# Designing a minibinder against an anti-sigma factor antagonist

The surface covered by this binder spans helices, neighbouring loops and a strand edge of an anti-sigma factor antagonist from Actinomycetota, possibly one domain of that protein.

Target sequence: MMAGQHTHDPHPDRIVHGMDRQPLAFRSAQDADESSLAVAGEIDMSTAESFYEQARALIDSRTSMLVLDLGEVTFCDSLGVAALVRIYKHAIAAGCRLRLTNLRSHVAHILEISGLDQVFEVEPA

Starting binder, 80 residues: RRRDVEIEETQVYLPDGHRYFQFFLYPIVRDGEPLYRVTLFFVRDDAGERTQDIAFVDLPTKEGAEAVVAAIIAEIRALQ

A model of the two together, with the target as the first chain:
């Protein structure tokens, strides 16, 4: 009996990239007084600031609503939650409503167990 | 739903710069009762395995909730 041959590419990656993470991808749109931001990727220590900055930039004196589409967010930790809180606080200070849409179950779960689903306006799936 | 809820947050990193605690303090309603929730996250990134533990406590006053946050932070710092 001949066992199958398995050739690994076993070269262990010796390089530790520190805290480098997958890039976030953003798509924004503005229509009248509503801005929207679609977010894809991982929201964590390495990307949370970029997420906040992108969202904040869509809120100006004419913006009454910011919609965050999180349908392609594949990972969110407490720094991602903190970024959402920062966006929320900025929106309120500017007189802008914040709405979250298309939450995947893992993000929705984090908000639910923290109770922040009582704070954020979340569009039902 | 109140859209202008004030949320207070505090973050405490452990000396290794990788593990941290994140606190949020905000008003909630539980079974019709207005309370203040302190939510605590403990976040770790061990060689790409990312985990977080979440706990909360509900207090009748904001001042009580603030005292709880301060007490927990003091305990965290005393263990370092």
């Amino acid at each position: 009996m001949m066992a199958g041959q398995h050739t690994h590419d076993p070269h262990p990656d010796r390089i530790v990239h520190g805290m480098d993470r997958q890039p976030l991808a953003f798509r924004s749109a503005q229509d009248a007084d509503e801005s929207s931001l679609a977010v894809a990727g991982e929201i964590d220590m390495s990307t949370a600031e970029s997420f906040y900055e992108q969202a904040r930039a869509l809120i100006d004196s004419r913006t009454s609503m910011l919609v965050l589409d999180l349908g392609e967010v594949t990972f969110c930790d407490s720094l991602g939650v903190a970024a959402l809180v920062r966006i929320y606080k900025h929106a309120i200070a500017a007189g802008c409503r914040l709405r979250l849409t298309n939450l995947r179950s893992h993000v929705a779960h984090i908000l639910e167990i923290s109770g922040l689903d009582q704070v954020f306006e979340v569009e039902p799936a | 739903r109140r859209r202008d809820v004030e949320i207070e947050e505090t973050q405490v990193y452990l000396p290794d710069g990788h593990r941290y605690f994140q606190f949020f303090l905000y008003p909630i309603v539980r079974d019709g009762e207005p309370l203040y929730r302190v939510t605590l996250f403990f976040v770790r990134d061990d060689a790409g395995e990312r985990t977080q533990d979440i706990a909360f406590v509900d207090l009748p006053t904001k001042e009580g909730a603030e005292a709880v946050v301060a007490a927990i932070i003091a305990e965290i710092r005393a263990l370092q």

All structures and binding effects here come from computation, not experiment. Each trial makes substitutions in the reference, the best binder so far, beginning with the starting design.

## Trial 1: Glu6Trp, Phe41Tyr, Asp45Gln

Problem: What do these binder substitutions, one in a loop and two in strand 3, achieve?

Solution: Predicted affinity is lower. Neither design can be placed reliably on the target, so no contact explains the difference.

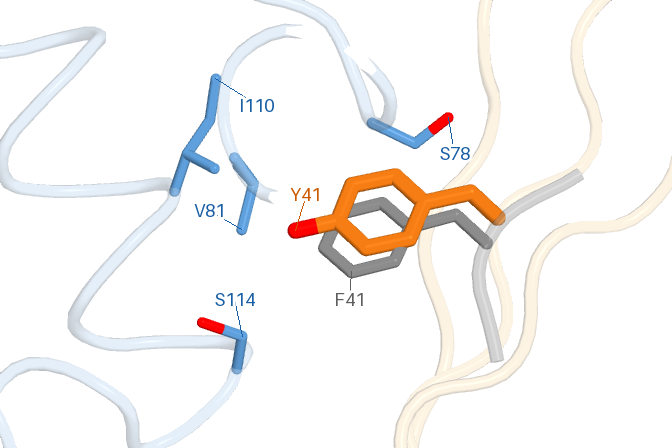
Binder Phe41Tyr with target Ser78, Val81, Ile110 and Ser114; close-ups show old side chains gray, new ones orange and target residues blue. Here and below, any dashes link polar atoms that lie close in one sampled model; the discussion ignores those that don't recur across predictions.

## Trial 2: Arg1Asn, Gln11Tyr, Gly17Glu

Problem: Do two polar loop substitutions and an aromatic ring in strand 1 help?

Solution: Predicted affinity is essentially unchanged. This variant does take a defined position, with binder Tyr11 against target Leu79, but Asn1 and Glu17 find no lasting partners. The reference stays.

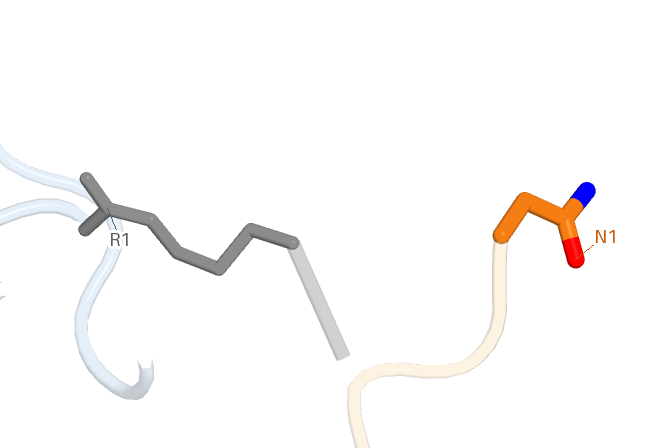
Binder Arg1Asn, old binder overlaid on the new pose, with no target residue close enough to draw.

## Trial 3: Ile28Leu, Phe41Leu

Problem: How does leucine fare in strands 2 and 3?

Solution: The pair is expected to reduce affinity. Both positions stay hydrophobic, but without a dependable pose the cause is unknown.

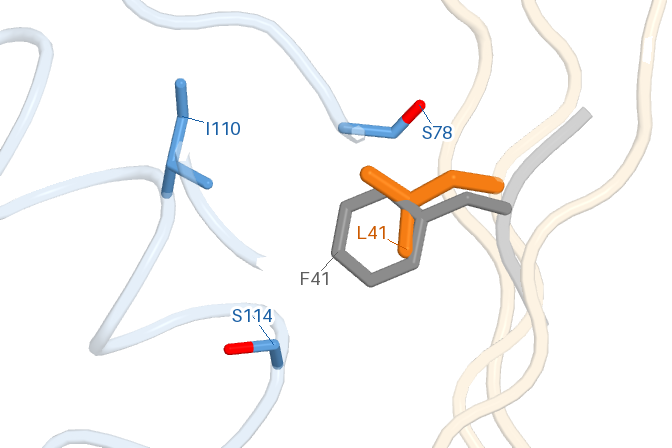
Binder Phe41Leu with target Ser78, Ile110 and Ser114.

## Trial 4: Glu9Gln, Gln11Met, Arg50Asn

Problem: What follows from these substitutions, which remove charges from strands 1 and 4?

Solution: Predicted affinity decreases. The binder's placement remains uncertain, so no particular interaction can be blamed.

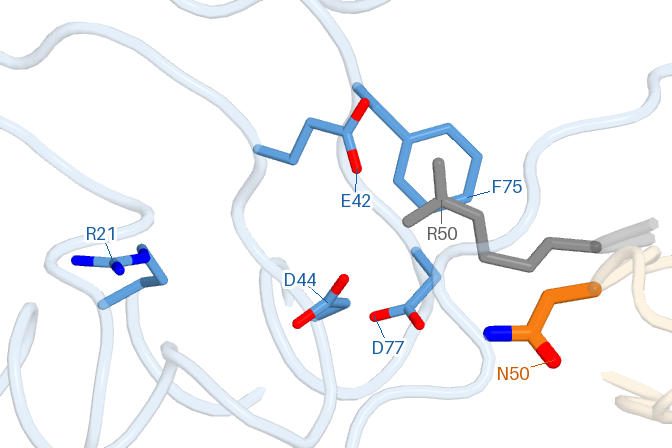
Binder Arg50Asn with target Arg21, Glu42, Asp44, Phe75 and Asp77.

## Trial 5: Arg1Met, Asp45Thr, Ile54Gln

Problem: Does neutralizing two side chains while making strand 4 more polar help?

Solution: The set is predicted to be harmful. Again, there is no trustworthy interface to interpret.

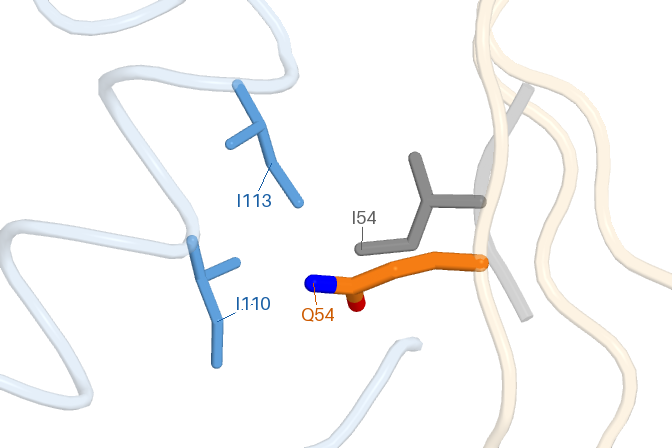
Binder Ile54Gln with target Ile110 and Ile113.

## Trial 6: Arg3Asn, Arg37Trp

Problem: Can the binder spare arginines in its opening loop and strand 3?

Solution: Predicted affinity falls. Two positive charges disappear, but the unresolved docking leaves their role unclear.

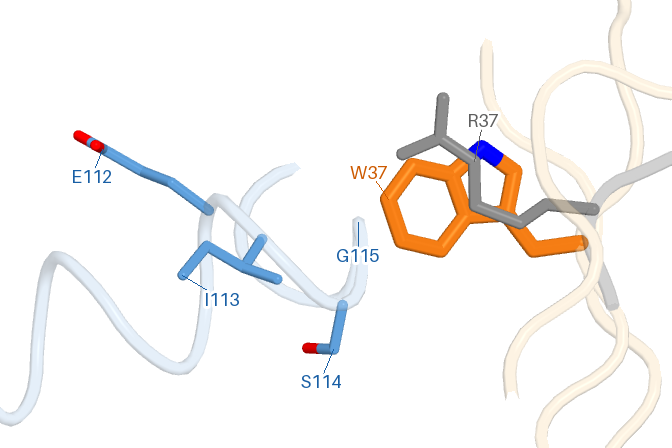
Binder Arg37Trp with target Glu112, Ile113, Ser114 and Gly115.

## Trial 7: Ile7Glu, Phe24Tyr

Problem: What happens when a loop gains a charge and strand 2 a hydroxyl?

Solution: These substitutions are expected to reduce affinity. Both make hydrophobic side chains more polar, though neither pose is reliable enough to show why that might matter.

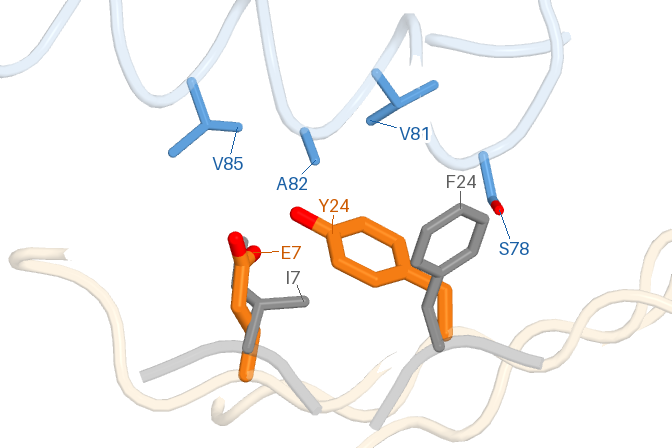
Binder Phe24Tyr and Ile7Glu, old binder overlaid on the new pose, with target Ser78, Val81, Ala82 and Val85.

## Trial 8: Arg2Pro, Tyr20His, Val43Leu

Problem: How does a loop proline fare alongside substitutions in strands 2 and 3?

Solution: Predicted affinity is higher, and this becomes the reference. The binder now has a defined pose: His20 rests on target Leu79, and Leu43 meets target Asp77, Ser78 and Leu79. Pro2 has no stable contact. Leucine's longer reach may help seat the sheet, but its contribution is not isolated.

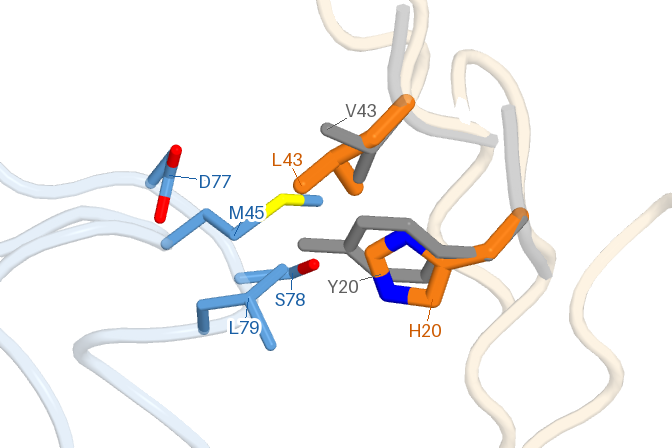
Binder Tyr20His and Val43Leu, old binder overlaid on the new pose, with target Met45, Asp77, Ser78 and Leu79.

## Trial 9: Phe24Val, Asp53Ile, Phe56Tyr

Problem: What comes of shrinking a strand 2 side chain and altering two in strand 4?

Solution: Predicted affinity decreases sharply, and the defined pose is lost. In the reference, binder Phe24 covers target Val81, Ala82 and Val85, Asp53 forms a salt bridge with target Arg14, and Phe56 touches target His8. Valine probably covers less of that hydrophobic patch, and isoleucine cannot pair with a charge.

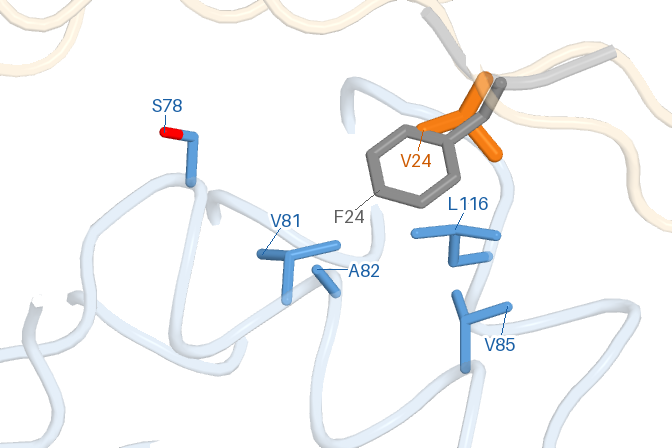
Binder Phe24Val with target Ser78, Val81, Ala82, Val85 and Leu116.

## Trial 10: Arg37Gln, Arg44Lys, Glu49Asn

Problem: Does the binder tolerate shorter polar side chains in strands 3 and 4?

Solution: Predicted affinity is much lower, and the placement becomes uncertain. Previously, binder Arg37 grazes target Ile113, Ser114 and Gly115, Arg44 lies near the similarly charged target Arg14, and Glu49 touches target Val16. These modest contacts do not explain so large a loss.

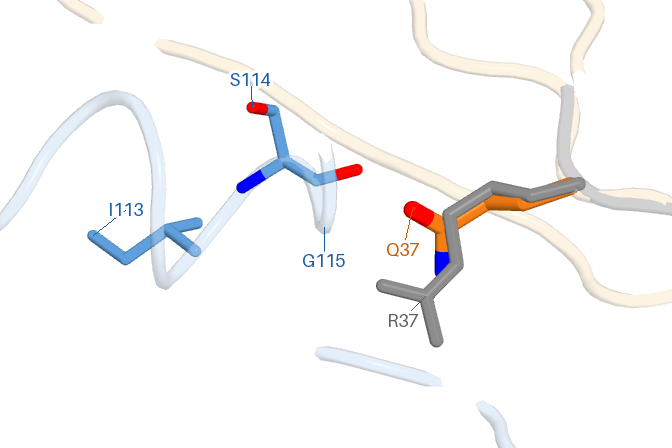
Binder Arg37Gln, variant overlaid on the earlier pose, with target Ile113, Ser114 and Gly115.

## Trial 11: Asp4Glu, Tyr26Val, Gln52Glu

Problem: What do a longer loop acid, a smaller strand 2 residue and a new strand 4 charge do?

Solution: They are expected to enhance affinity greatly and are carried forward. Binder Glu52 keeps glutamine's hydrogen bonds to the backbones of target Ile15 and Ser78, and adds one to the Ser78 side chain, a suitable donor for a carboxylate. Position 4 still touches target Ile92.

Binder Val26 gives up tyrosine's hydrogen bond to the target Ser114 backbone but stays against Gly115 and Leu116. Its smaller size may let neighbours approach: binder Ile7 now reaches target Leu116, and Ile28 reaches target Gly115 and Gln118. Binder Gln22 and Thr39 each lose a hydrogen bond, yet the combination prevails.

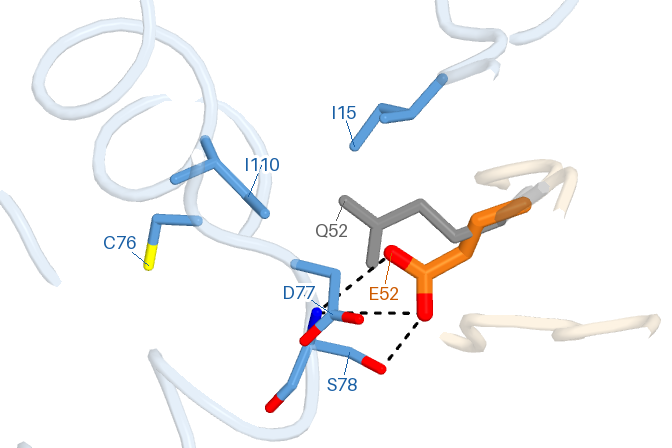
Binder Gln52Glu with target Ile15, Cys76, Asp77, Ser78 and Ile110.

## Trial 12: Pro2Glu, Arg37Tyr, Ile54Val

Problem: How do a loop acid, a strand 3 ring and a smaller strand 4 residue combine?

Solution: Predicted affinity hardly moves, so the reference stays. Binder Glu2 adds a salt bridge with target Arg97. Tyr37 keeps arginine's hydrogen bond to the target Ile113 backbone but loses that to Glu112. Val54 retains target Ile113 while losing Asp13 and Ile15. Gains and losses may cancel.

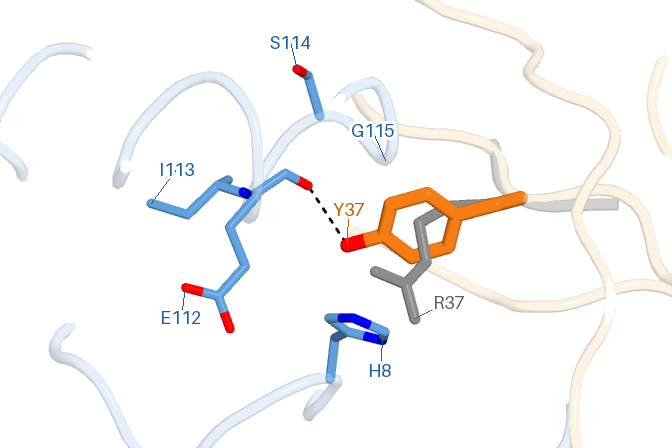
Binder Arg37Tyr with target His8, Glu112, Ile113, Ser114 and Gly115.

## Trial 13: Val26Gln, Glu52Asp

Problem: What is the effect of an amide in strand 2 and a shorter acid in strand 4?

Solution: The pair is predicted to be very harmful. Binder Gln26 trades contact with target Gly115 and Leu116 for a hydrogen bond to the Ser114 backbone, while Ile28 loses target Gly115 and Gln118. Asp52 keeps the backbone bonds but misses the target Ser78 side chain. This undoes several gains of trial 11, suggesting that a compact hydrophobic residue at 26, glutamate's reach at 52, or both matter.

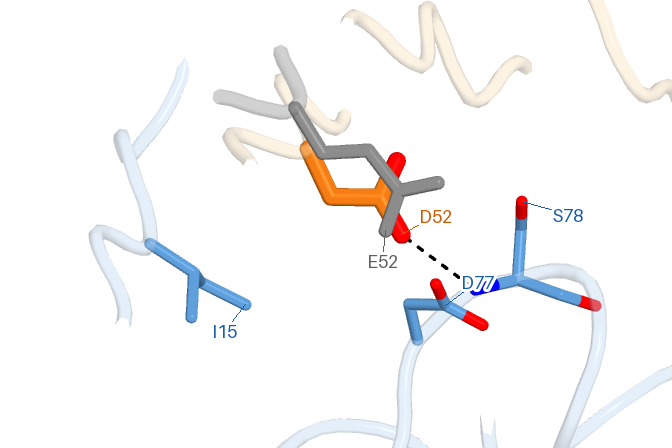
Binder Glu52Asp with target Ile15, Asp77 and Ser78.

## Trial 14: Glu8Phe, Ile54Phe

Problem: How does phenylalanine fare in strands 1 and 4?

Solution: Predicted affinity increases, giving a new reference. Binder Phe8 brushes target Lys89, where glutamate had no lasting contact. Phe54 keeps the backbone bond to target Asp13 and contact with Asp13 and Ile113, but loses Ile15. Elsewhere, binder Pro2, Glu9 and Gln11 gain target Cys96, Val85 and Leu79, respectively. The benefit may come from this wider adjustment, and neither ring alone can be credited.

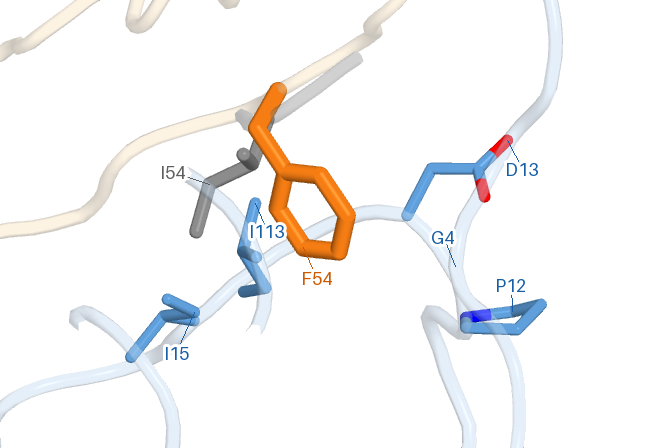
Binder Ile54Phe with target Gly4, Pro12, Asp13, Ile15 and Ile113.

## Trial 15: Phe24Leu, Asp53Lys

Problem: What follows from replacing a strand 2 ring and reversing a strand 4 charge?

Solution: Predicted affinity is lower. Binder Phe24 lies against target Ser78, Val81, Ala82, Val85, Ser114 and Leu116, whereas Leu24 only skims part of that patch. Lys53 loses the salt bridge to target Arg14 and just grazes Pro10. As in trial 9, both positions change together, so either could be responsible.

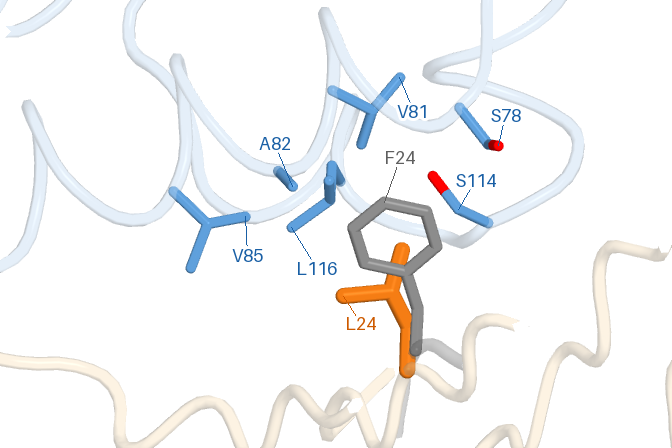
Binder Phe24Leu with target Ser78, Val81, Ala82, Val85, Ser114 and Leu116.

## Trial 16: Ile7Val, Phe56Leu

Problem: What do smaller hydrophobic residues do in the opening loop and strand 4?

Solution: They are predicted to be harmless, but are not kept. Binder Val7 loses target Tyr88 yet retains Val85, Leu116, Val119 and the backbone hydrogen bond to Lys89. Leu56 sits more firmly against target Ile113 than phenylalanine does, perhaps compensating.

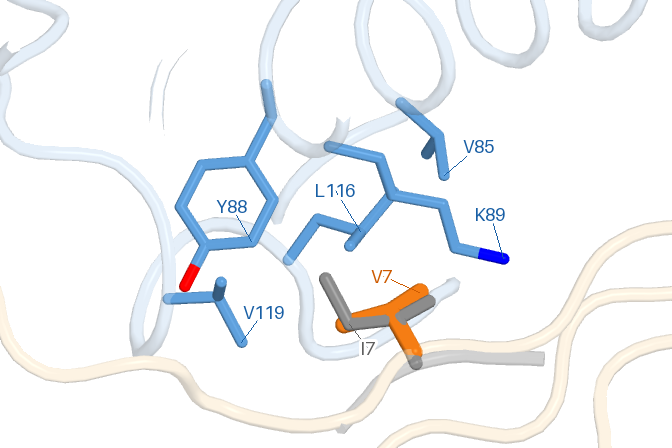
Binder Ile7Val with target Val85, Tyr88, Lys89, Leu116 and Val119.

## Trial 17: Arg3Pro, Glu33Lys

Problem: Do a loop proline and a charge reversal in strand 3 matter?

Solution: Predicted affinity is about the same, and the reference stands. Binder position 3 only brushes target Tyr88 and Ile92 either way, and position 33 has no persistent partner, which probably explains the tolerance.

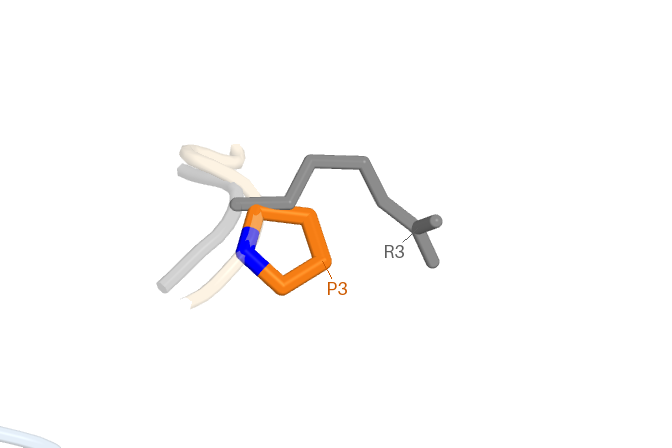
Binder Arg3Pro, with no target residue close enough to draw.

## Trial 18: Gln22Thr, Arg30Lys, Glu75Arg

Problem: What comes of two strand 2 substitutions and a charge reversal in the helix?

Solution: No real change in affinity is expected, so none is kept. Binder Thr22 adds a hydrogen bond to target Ser78, which glutamine merely touches. However, Leu43 loses target Asp77 and Leu79, and Glu52 nears the like charge of target Asp77, possibly offsetting the gain. Binder positions 30 and 75 remain without lasting contacts.

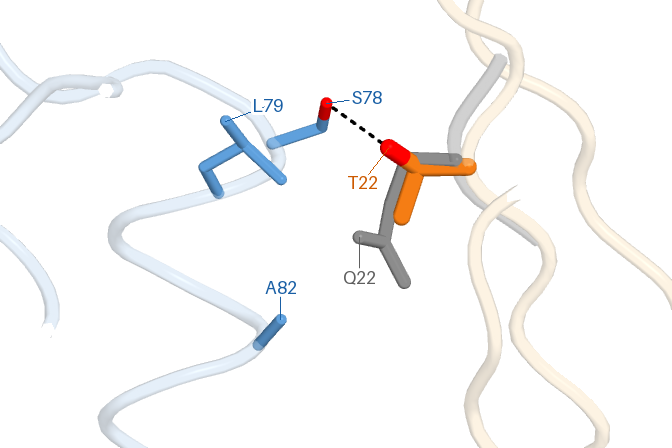
Binder Gln22Thr with target Ser78, Leu79 and Ala82.

## What this target wants from a binder

The best design, from trial 14, has a confidently modelled interface and much higher predicted affinity than the start. It carries Arg2Pro, Asp4Glu, Glu8Phe, Tyr20His, Tyr26Val, Val43Leu, Gln52Glu and Ile54Phe.

Final sequence: RPREVEIFETQVYLPDGHRHFQFFLVPIVRDGEPLYRVTLFFLRDDAGERTEDFAFVDLPTKEGAEAVVAAIIAEIRALQ

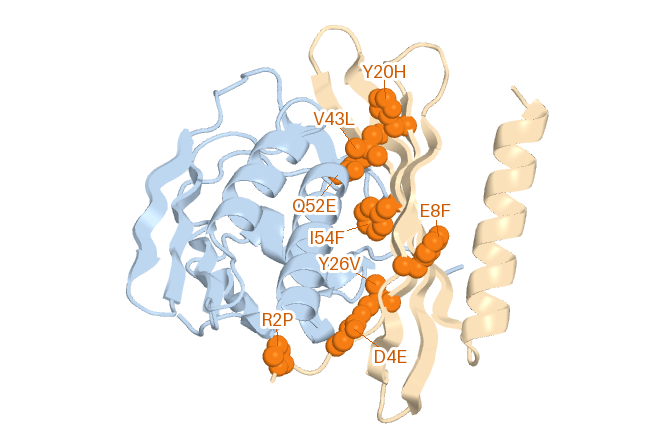
The final complex, with target pale blue, binder pale orange and side chains differing from the start as orange spheres.

The predictions favor hydrophobic cover for the target's helical face: binder Phe24 over target Val81, Ala82 and Val85, isoleucine or valine at 7 and compact Val26 against target Leu116, and Ile28 beside target Gly115. Binder Phe41 and Phe54 meet target Ile113, and Leu43 meets target Leu79.

They also favor pairing binder strand 4 with the target's backbone at Asp13, Ile15 and His17, supported by matched side chains. Binder Glu52 reaches target Ser78, Asp53 pairs with target Arg14, and Arg50 with target Glu42 and Asp44.

Because substitutions come in groups, individual preferences remain inferences. The predictions argue against replacing binder Phe24 or Phe41, removing the acid at 53, shortening Glu52, or putting a long polar side chain at 26. An added hydrogen bond or salt bridge is not expected to guarantee a gain when neighbouring contacts are lost.